Client: The target is UPF0125 protein M622_14205 from Pseudomonadota: MAAAIQVEVVYALPQRQEIVTVTLPEGATVRQAVEASGLLQKFPDIELDGANKLGVFAKLSKADTVLRDRDRVEIYRPLIADPKAVRKKRADDGKLMKKGGGPVEESV

The starting design is an antibody Fv: VH: QVQLVQSGAEVKKPGASVKVSCKASGYTFDGYSINWMRQAPGQGLEWMGWIKTYYGLTTYADKFQGRVTFTLDTSISTAYMELSRLRSDDTAVYYCAREGIQLDEPQGMDIWGQGTLVTVSS VL: DVVMTQSPLSLPVTLGQPASISCRSSQSLLDDFGITDLHWYLQKPGQSPQLLIYEVSNRASGVPDRFSGSGSGTDFTLKISRVEAEDVGVYYCMQALEHPRTFGQGTKLEIK

Co-folded model of the target and the binder:
């Protein structure tokens, strides 16, 4: 019996969520789920290797992350940060918390 | 100055619903996600889920799926948790806590509300 | 669900002496980005929890440097180099790698 998984793919827009359920072979990745969902065709501005970060159950994920049955893949629209507000927040916070690891695709 | 203020204690009967509010002040509300936790009397912490405020995206622990709903009123910087079909073992203090919304920034729930006691008794 | 196991569950300590709390996870907490998603919280008596340590070893804002965290994979430790009266409370580890997020059972630190 070929193992299959069923996952949801969500694109959260300001006033609605686009949710698609896909069936994929066991071992499928986040990218494969997004590609199978049809959301890239429906929303051509999505940039999987660019401005749109990806998550699984609201935790940041890489496109090559392997999925499990009943996972929910999320496509995040870019944050639109006010540059003045970002500079103020960093000045107010100082260096109180720092990232333990690097950004996406850096080695440990 | 940065704080989360929750609504007051509630007493409910089994089968009812409760809606707890969590009002943020002193920071940019949609720059942080809101987590919800609960703590039964004399027990440890239990994570219920979170809402990504900017995205409006909810994530629920499977245990609460179908009974809990997280919502927002961004005009007043407030998050809500509604728990339905209450049982006596839902008696707990309920907490909201903020966490940085950008997933590539340091994580951790750095500001918590004061807690809201919900008592469910027949 | 990832099970988080703390030991000891009760920790009486003499003022000024060191304290050590163990936290073990049922699976590795290392994520795709090389970050280990393990955090520590303190709940002082009658208070809400507060963040102590994030991502294994980073102290949160305002946390004294007598607190330190270490560990990797499945085994983590919180240490207090010299316990003070204000350190009394329940310490929780929490994993943030897997859905759902889960806490350890808590370690109650008391002054003996």

How does it sit?

Consultant: Every structure and binding effect here is a computed, presumably reasonable guess, not a measurement. Numbering runs sequentially along each chain. I label binder residues heavy or light; all others are the target's.

In CDR-H2, heavy Y54, Y55 and L57 cover a patch around target Y76, R77 and L79. CDR-H3 reaches target K53, L60 and the region around K99. Light F33 rests against target L60, S61 and K62. Light D31 and D37 form salt bridges with target K59, as light E98 does with target R68.

Client: Does heavy L57→V cost us anything in binding to the target?

Consultant: Yes, predicted binding drops. Leucine touches target Q17, E74 and Y76, while valine reaches only E74. The pose shifts, and contacts with target K98 are lost. The shorter side chain probably cannot span this patch.

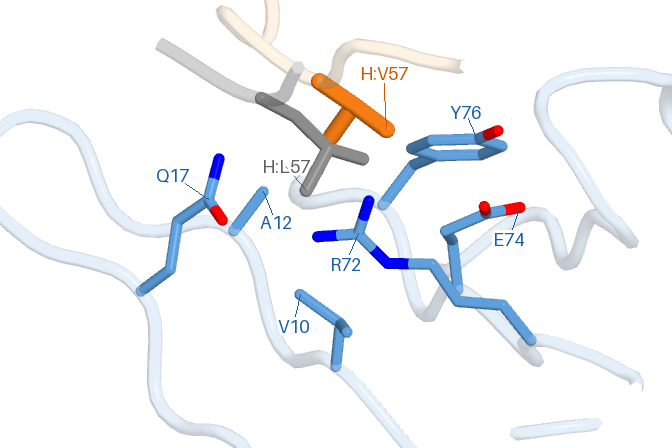
Heavy L57→V near target Q17, E74 and Y76, with the old side chain gray, the new one orange and target residues blue. Each close-up shows one of several predicted models, with close polar atoms joined by dashes; the text follows the consensus of the predictions, so the two can differ.

Client: Tell me what heavy Y54→W + light I35→L + light H99→W does to affinity.

Consultant: It lowers predicted affinity sharply. Beforehand, heavy Y54 meets target R77, P78 and L79, light I35 meets target K99, and light H99 meets target F57. Afterward, the binder cannot be placed reliably. The bulky tryptophans may fit poorly, but no single edit can be blamed.

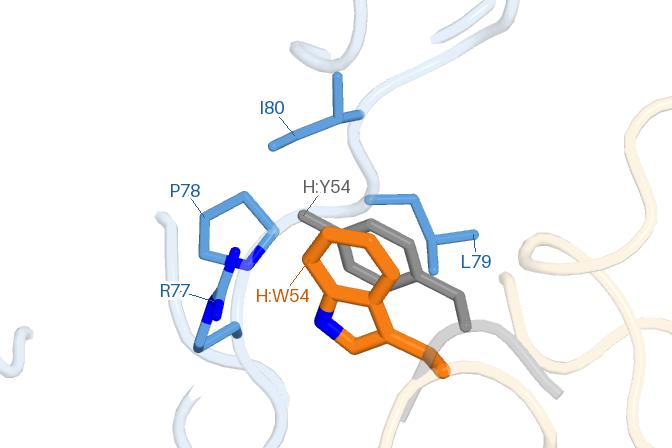
Heavy Y54→W beside target R77, P78, L79 and I80.

Client: Does heavy K52→L + heavy I101→F weaken or strengthen binding?

Consultant: It strengthens modelled binding, and this becomes the current lead. Heavy L52 gives up lysine's hydrogen bond to the target A58 backbone but stays against A58 and adds Y76. Heavy F101 lies against target L60 and Y76, where isoleucine only grazed L79. Hydrophobic cover around Y76 plausibly explains the gain, although heavy L57 loses touch with that ring.

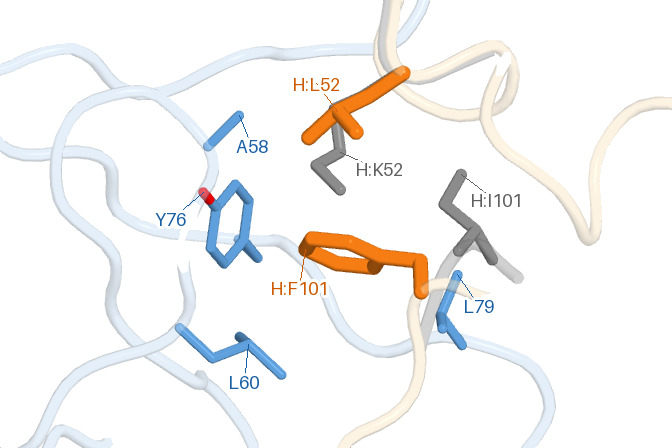
Heavy K52→L + heavy I101→F among target A58, L60, Y76 and L79.

Client: Is there a binding cost to heavy Y54→F + light E98→L?

Consultant: No, predicted binding roughly holds, and the current lead stays. Phenylalanine keeps the contacts with target R77 and L79 but loses the hydrogen bond to P78. Light L98 gives up the salt bridge to target R68. Neither polar contact seems essential here, though changes elsewhere could mask a cost.

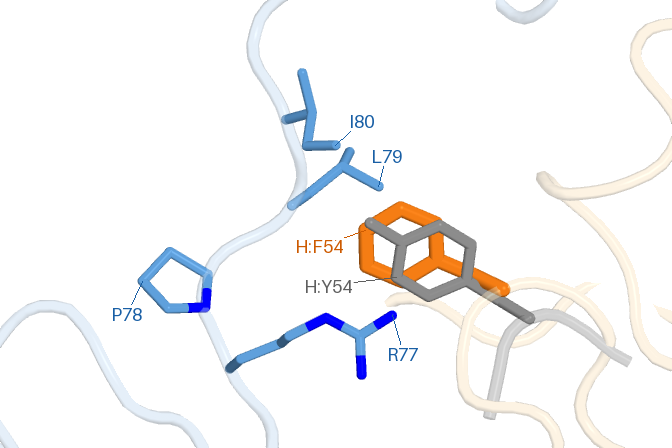
Heavy Y54→F beside target R77, P78, L79 and I80.

Client: What does heavy G31→E + heavy Q102→L + light D32→E do to affinity?

Consultant: It raises computed affinity, so all three edits join the current lead. Light E32 keeps hydrogen bonds to target K62 and T65 and also reaches S61. Heavy L102 meets target L79, as glutamine did, and heavy position 31 has no lasting contact either way. The pose shifts, taking heavy F101 off target L60. Glutamate's reach or leucine's hydrophobic match may help, but their effects cannot be separated.

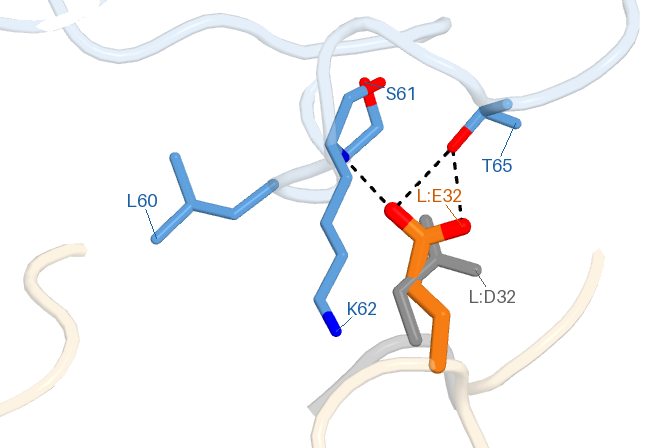
Light D32→E beside target S61, K62 and T65.

Client: Does heavy G56→R + light D37→K + light L97→F strengthen or weaken binding?

Consultant: It weakens predicted binding. Heavy R56 simply retains glycine's backbone hydrogen bond to target Q17. Light F97 gains a backbone bond to target K59, but the salt bridges from light D37 and D31 disappear. Replacing an acid with a positive charge near that lysine is the likeliest problem.

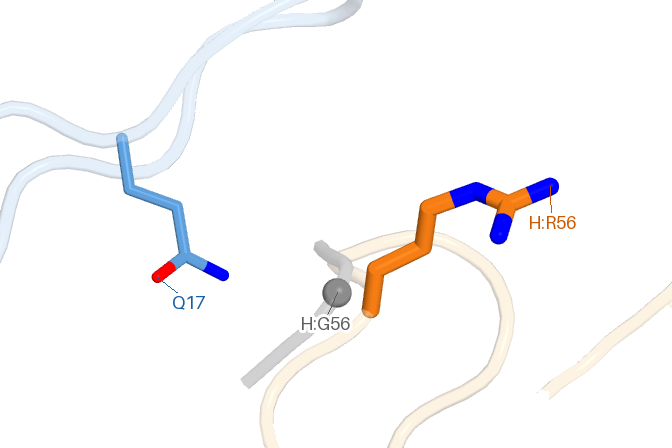
Heavy G56→R beside target Q17.

Client: Does heavy Y54→V cost us any binding?

Consultant: Yes, modelled binding falls. Valine keeps target L79 but loses tyrosine's contacts with R77 and I80. As the pose moves, heavy Y55 stops packing against target R77, and heavy L102 leaves target L79. Since phenylalanine seems tolerated, the missing ring probably matters more than the hydroxyl.

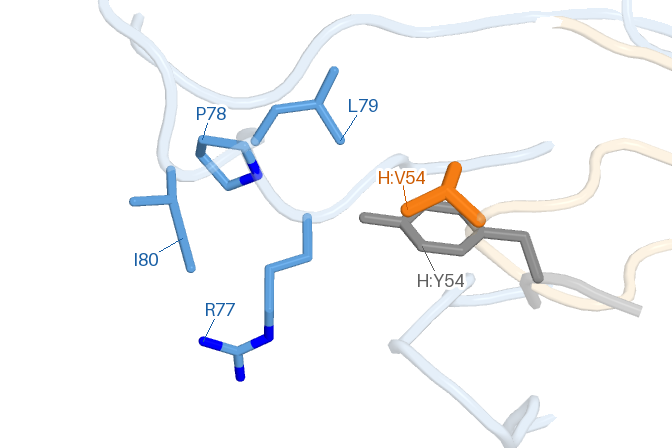
Heavy Y54→V beside target R77, P78, L79 and I80.

Client: Tell me how heavy L102→E + light F33→W + light D37→A affects affinity.

Consultant: It lowers expected affinity. Heavy E102 trades packing against target L79 for a salt bridge with K53. Light W33 keeps phenylalanine's contacts and adds a hydrogen bond to the target L60 backbone. Light A37 loses the bridge to target K59. The new polar contacts apparently fail to repay the losses, though each edit's share is unclear.

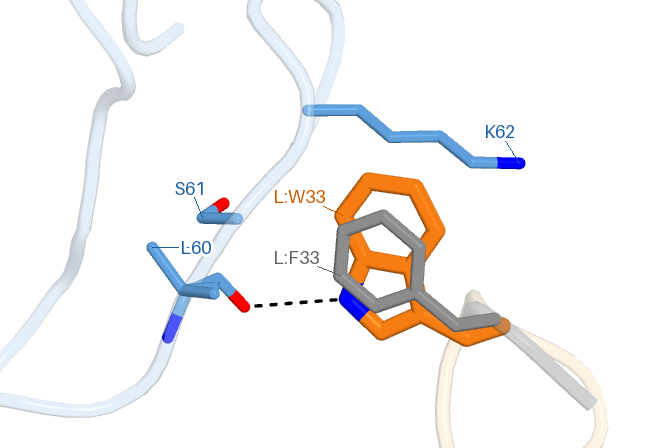
Light F33→W beside target L60, S61 and K62.

Client: Is binding weaker or stronger with heavy F101→H + light E32→D + light L97→E?

Consultant: Weaker, by prediction. The pose shifts, heavy H101 loses phenylalanine's contact with target Y76, and the shorter light D32 no longer reaches target S61. Light E97 gains a salt bridge to target K59, which seems too little to offset the reduced packing.

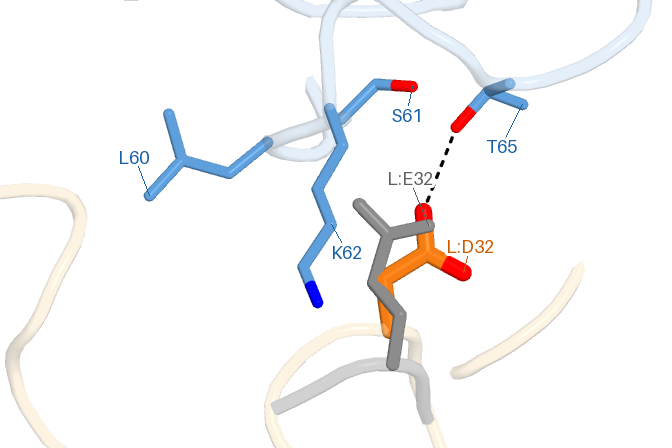
Light E32→D near target S61, K62 and T65, with the old binder laid onto the new pose.

Client: Do we lose any binding with heavy T58→P?

Consultant: No, predicted binding improves, and proline joins the current lead. Like threonine, it makes a backbone hydrogen bond to target R72, so the difference lies nearby. In the shifted pose, heavy T53 and Y54 form backbone hydrogen bonds with target Q15, and heavy Y54 leaves target R77 for P14. Heavy G56 loses its bond to target Q17. Proline restricts the backbone and may favor this seating of the loop.

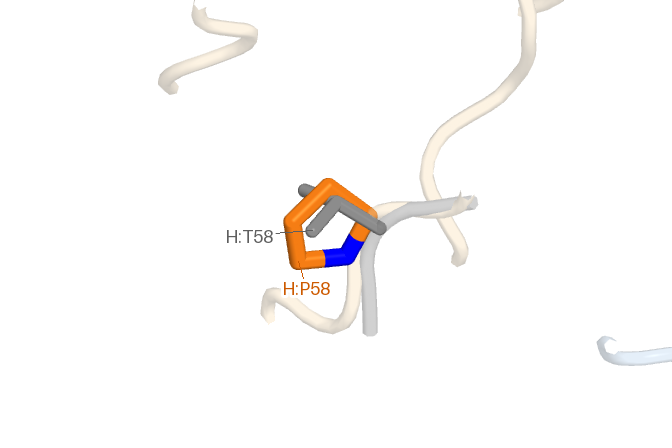
Heavy T58→P, with the old binder laid onto the new pose and no target residue close enough to draw.

Client: What happens to affinity with heavy D30→T?

Consultant: Computed affinity is essentially unchanged, so the current lead keeps aspartate. It only brushes target L79, and threonine finds no steady partner. The pose moves and light F33 picks up target D92, without evident benefit.

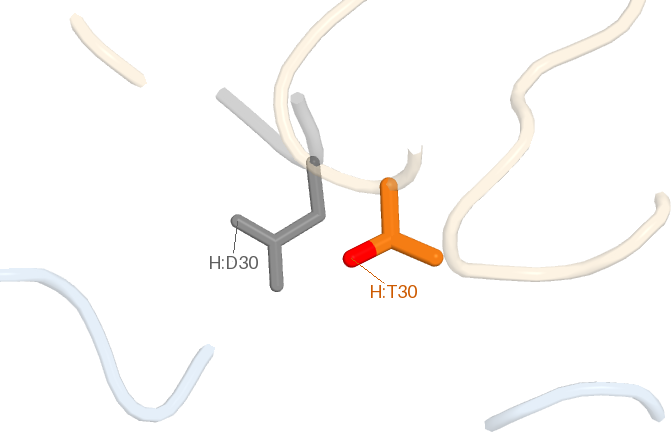
Heavy D30→T, with no target residue close enough to draw.

Client: Does heavy T53→Q + light E32→H weaken or strengthen binding?

Consultant: It weakens modelled binding. Heavy Q53 retains the backbone bond to target Q15. Light H32 removes an awkward negative charge near target D64 and still bonds to K62 and T65, but loses the S61 contact and the hydrogen bond to K62's backbone. Those may be worth more than the charge relief, although the heavy edit could also contribute.

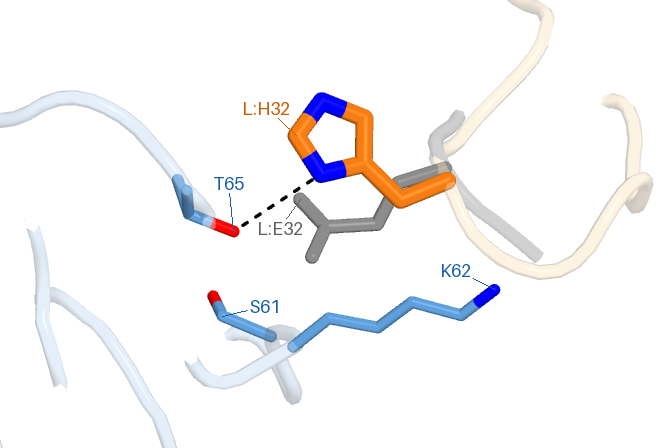
Light E32→H beside target S61, K62 and T65.

Client: Does heavy Y54→L + light R59→S + light L97→Q cost us anything?

Consultant: Yes, predicted binding declines. The pose shifts, and heavy L54 keeps target L79 but loses P14 and the backbone-to-backbone bond with Q15. Light position 59 stays out of steady contact, and light position 97 still only skims target K59. That makes the lost aromatic ring the main suspect.

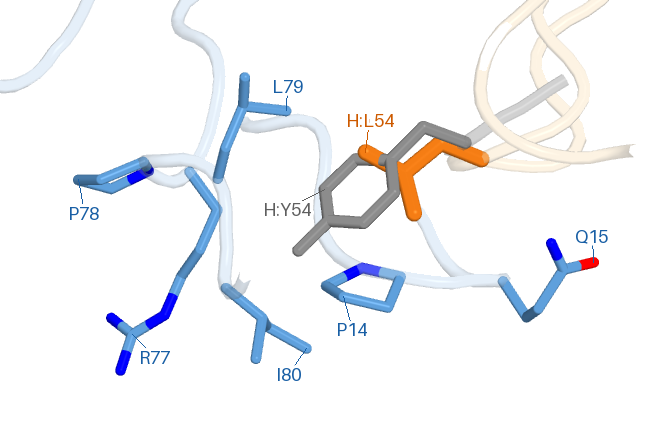
Heavy Y54→L among target P14, Q15, R77 and L79.

Client: Tell me what light L97→V does to affinity.

Consultant: It leaves expected affinity about the same, and the current lead stands. Both side chains hardly reach target K59, so shortening this one probably sacrifices little.

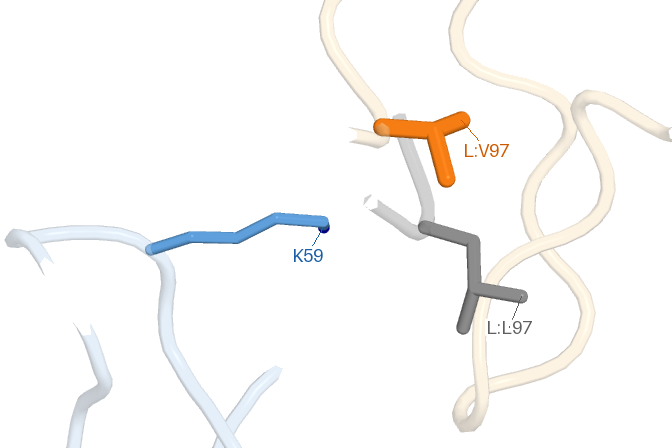
Light L97→V beside target K59.

Client: Does heavy Y55→W + heavy L102→F + light R59→K strengthen or weaken binding?

Consultant: It greatly weakens predicted binding. Heavy W55 keeps target A12, Y76 and R77 but loses L13 and the hydrogen bonds to Q15, R16 and Q17. Heavy F102 keeps target L60 but loses K53 and Y76, while light position 59 remains unengaged. Heavy Y54 slips from target P14 and Q15 back to R77. The larger rings may be undoing the seating that came with heavy P58.

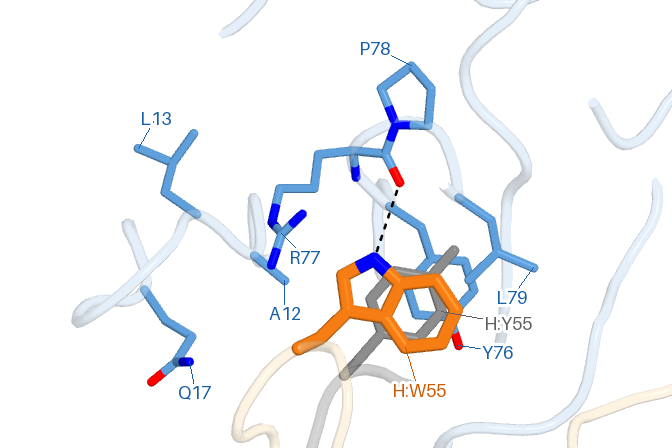
Heavy Y55→W among target A12, L13, Q17, Y76 and R77.

Client: Is there a cost to heavy Y54→I + light E98→Y?

Consultant: Yes, a large loss of modelled binding. Isoleucine retains only target L79, and in the shifted pose heavy T53 and Y55 also lose bonds to target Q15. Light Y98 touches target R68 without the salt bridge. Losing that bridge seemed tolerable earlier, so I suspect the β-branched isoleucine disturbs the loop, though neither edit is tested alone.

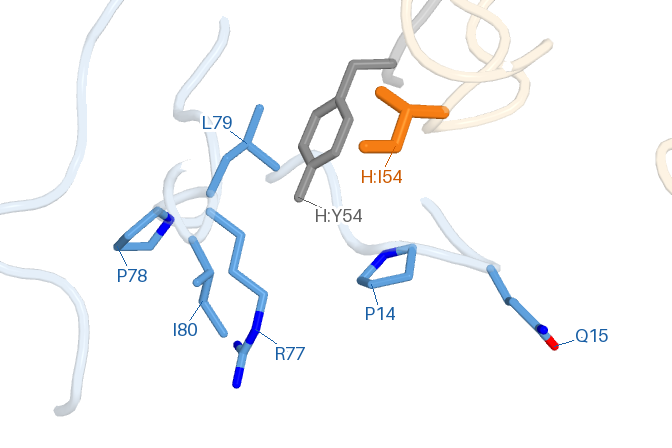
Heavy Y54→I among target P14, Q15, R77 and L79.

Client: Which design comes out best overall?

Consultant: The current lead, predicted to bind far better than the start, with a confidently modelled interface. It carries heavy G31→E + K52→L + T58→P + I101→F + Q102→L, together with light D32→E.

Its sequence is: VH: QVQLVQSGAEVKKPGASVKVSCKASGYTFDEYSINWMRQAPGQGLEWMGWILTYYGLPTYADKFQGRVTFTLDTSISTAYMELSRLRSDDTAVYYCAREGFLLDEPQGMDIWGQGTLVTVSS VL: DVVMTQSPLSLPVTLGQPASISCRSSQSLLDEFGITDLHWYLQKPGQSPQLLIYEVSNRASGVPDRFSGSGSGTDFTLKISRVEAEDVGVYYCMQALEHPRTFGQGTKLEIK

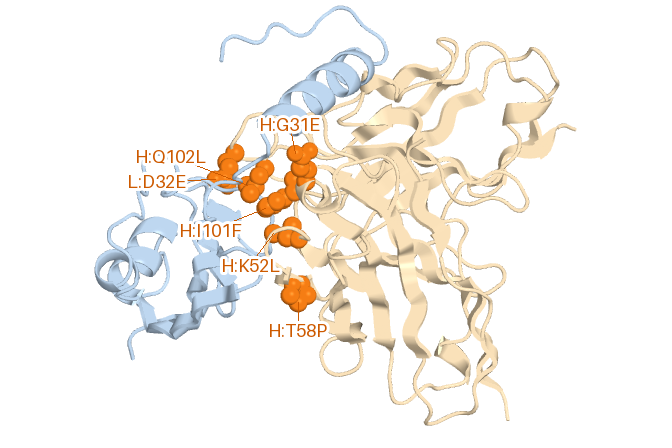
The whole final complex, with the target pale blue, the binder pale orange and side chains that differ from the start as orange spheres.

Client: So what does this target want from a binder?

Consultant: The predictions favor CDR-H2 seated against target A12 through Q17, held by backbone hydrogen bonds and apparently helped by heavy P58. They favor tyrosine at heavy 54 and 55, with phenylalanine at heavy 54 tolerated in an earlier pose, and leucine over valine at heavy 57.

Around target Y76, they favor hydrophobic side chains: heavy L52, F101 and L102, all introduced in combined edits. On the light chain, they favor acidic D31 and D37 facing target K59, with light E32 and F33 along target L60 to T65.

Designs fare worse with aliphatic residues at heavy 54, bulkier rings at heavy 54 or 55, polar replacements at heavy 101 or 102, or no acid at light 37, though most of that evidence comes from grouped edits. A new salt bridge does not guarantee a predicted gain when existing packing is lost, and the single swaps at heavy 30 and light 97, on the rim, change little.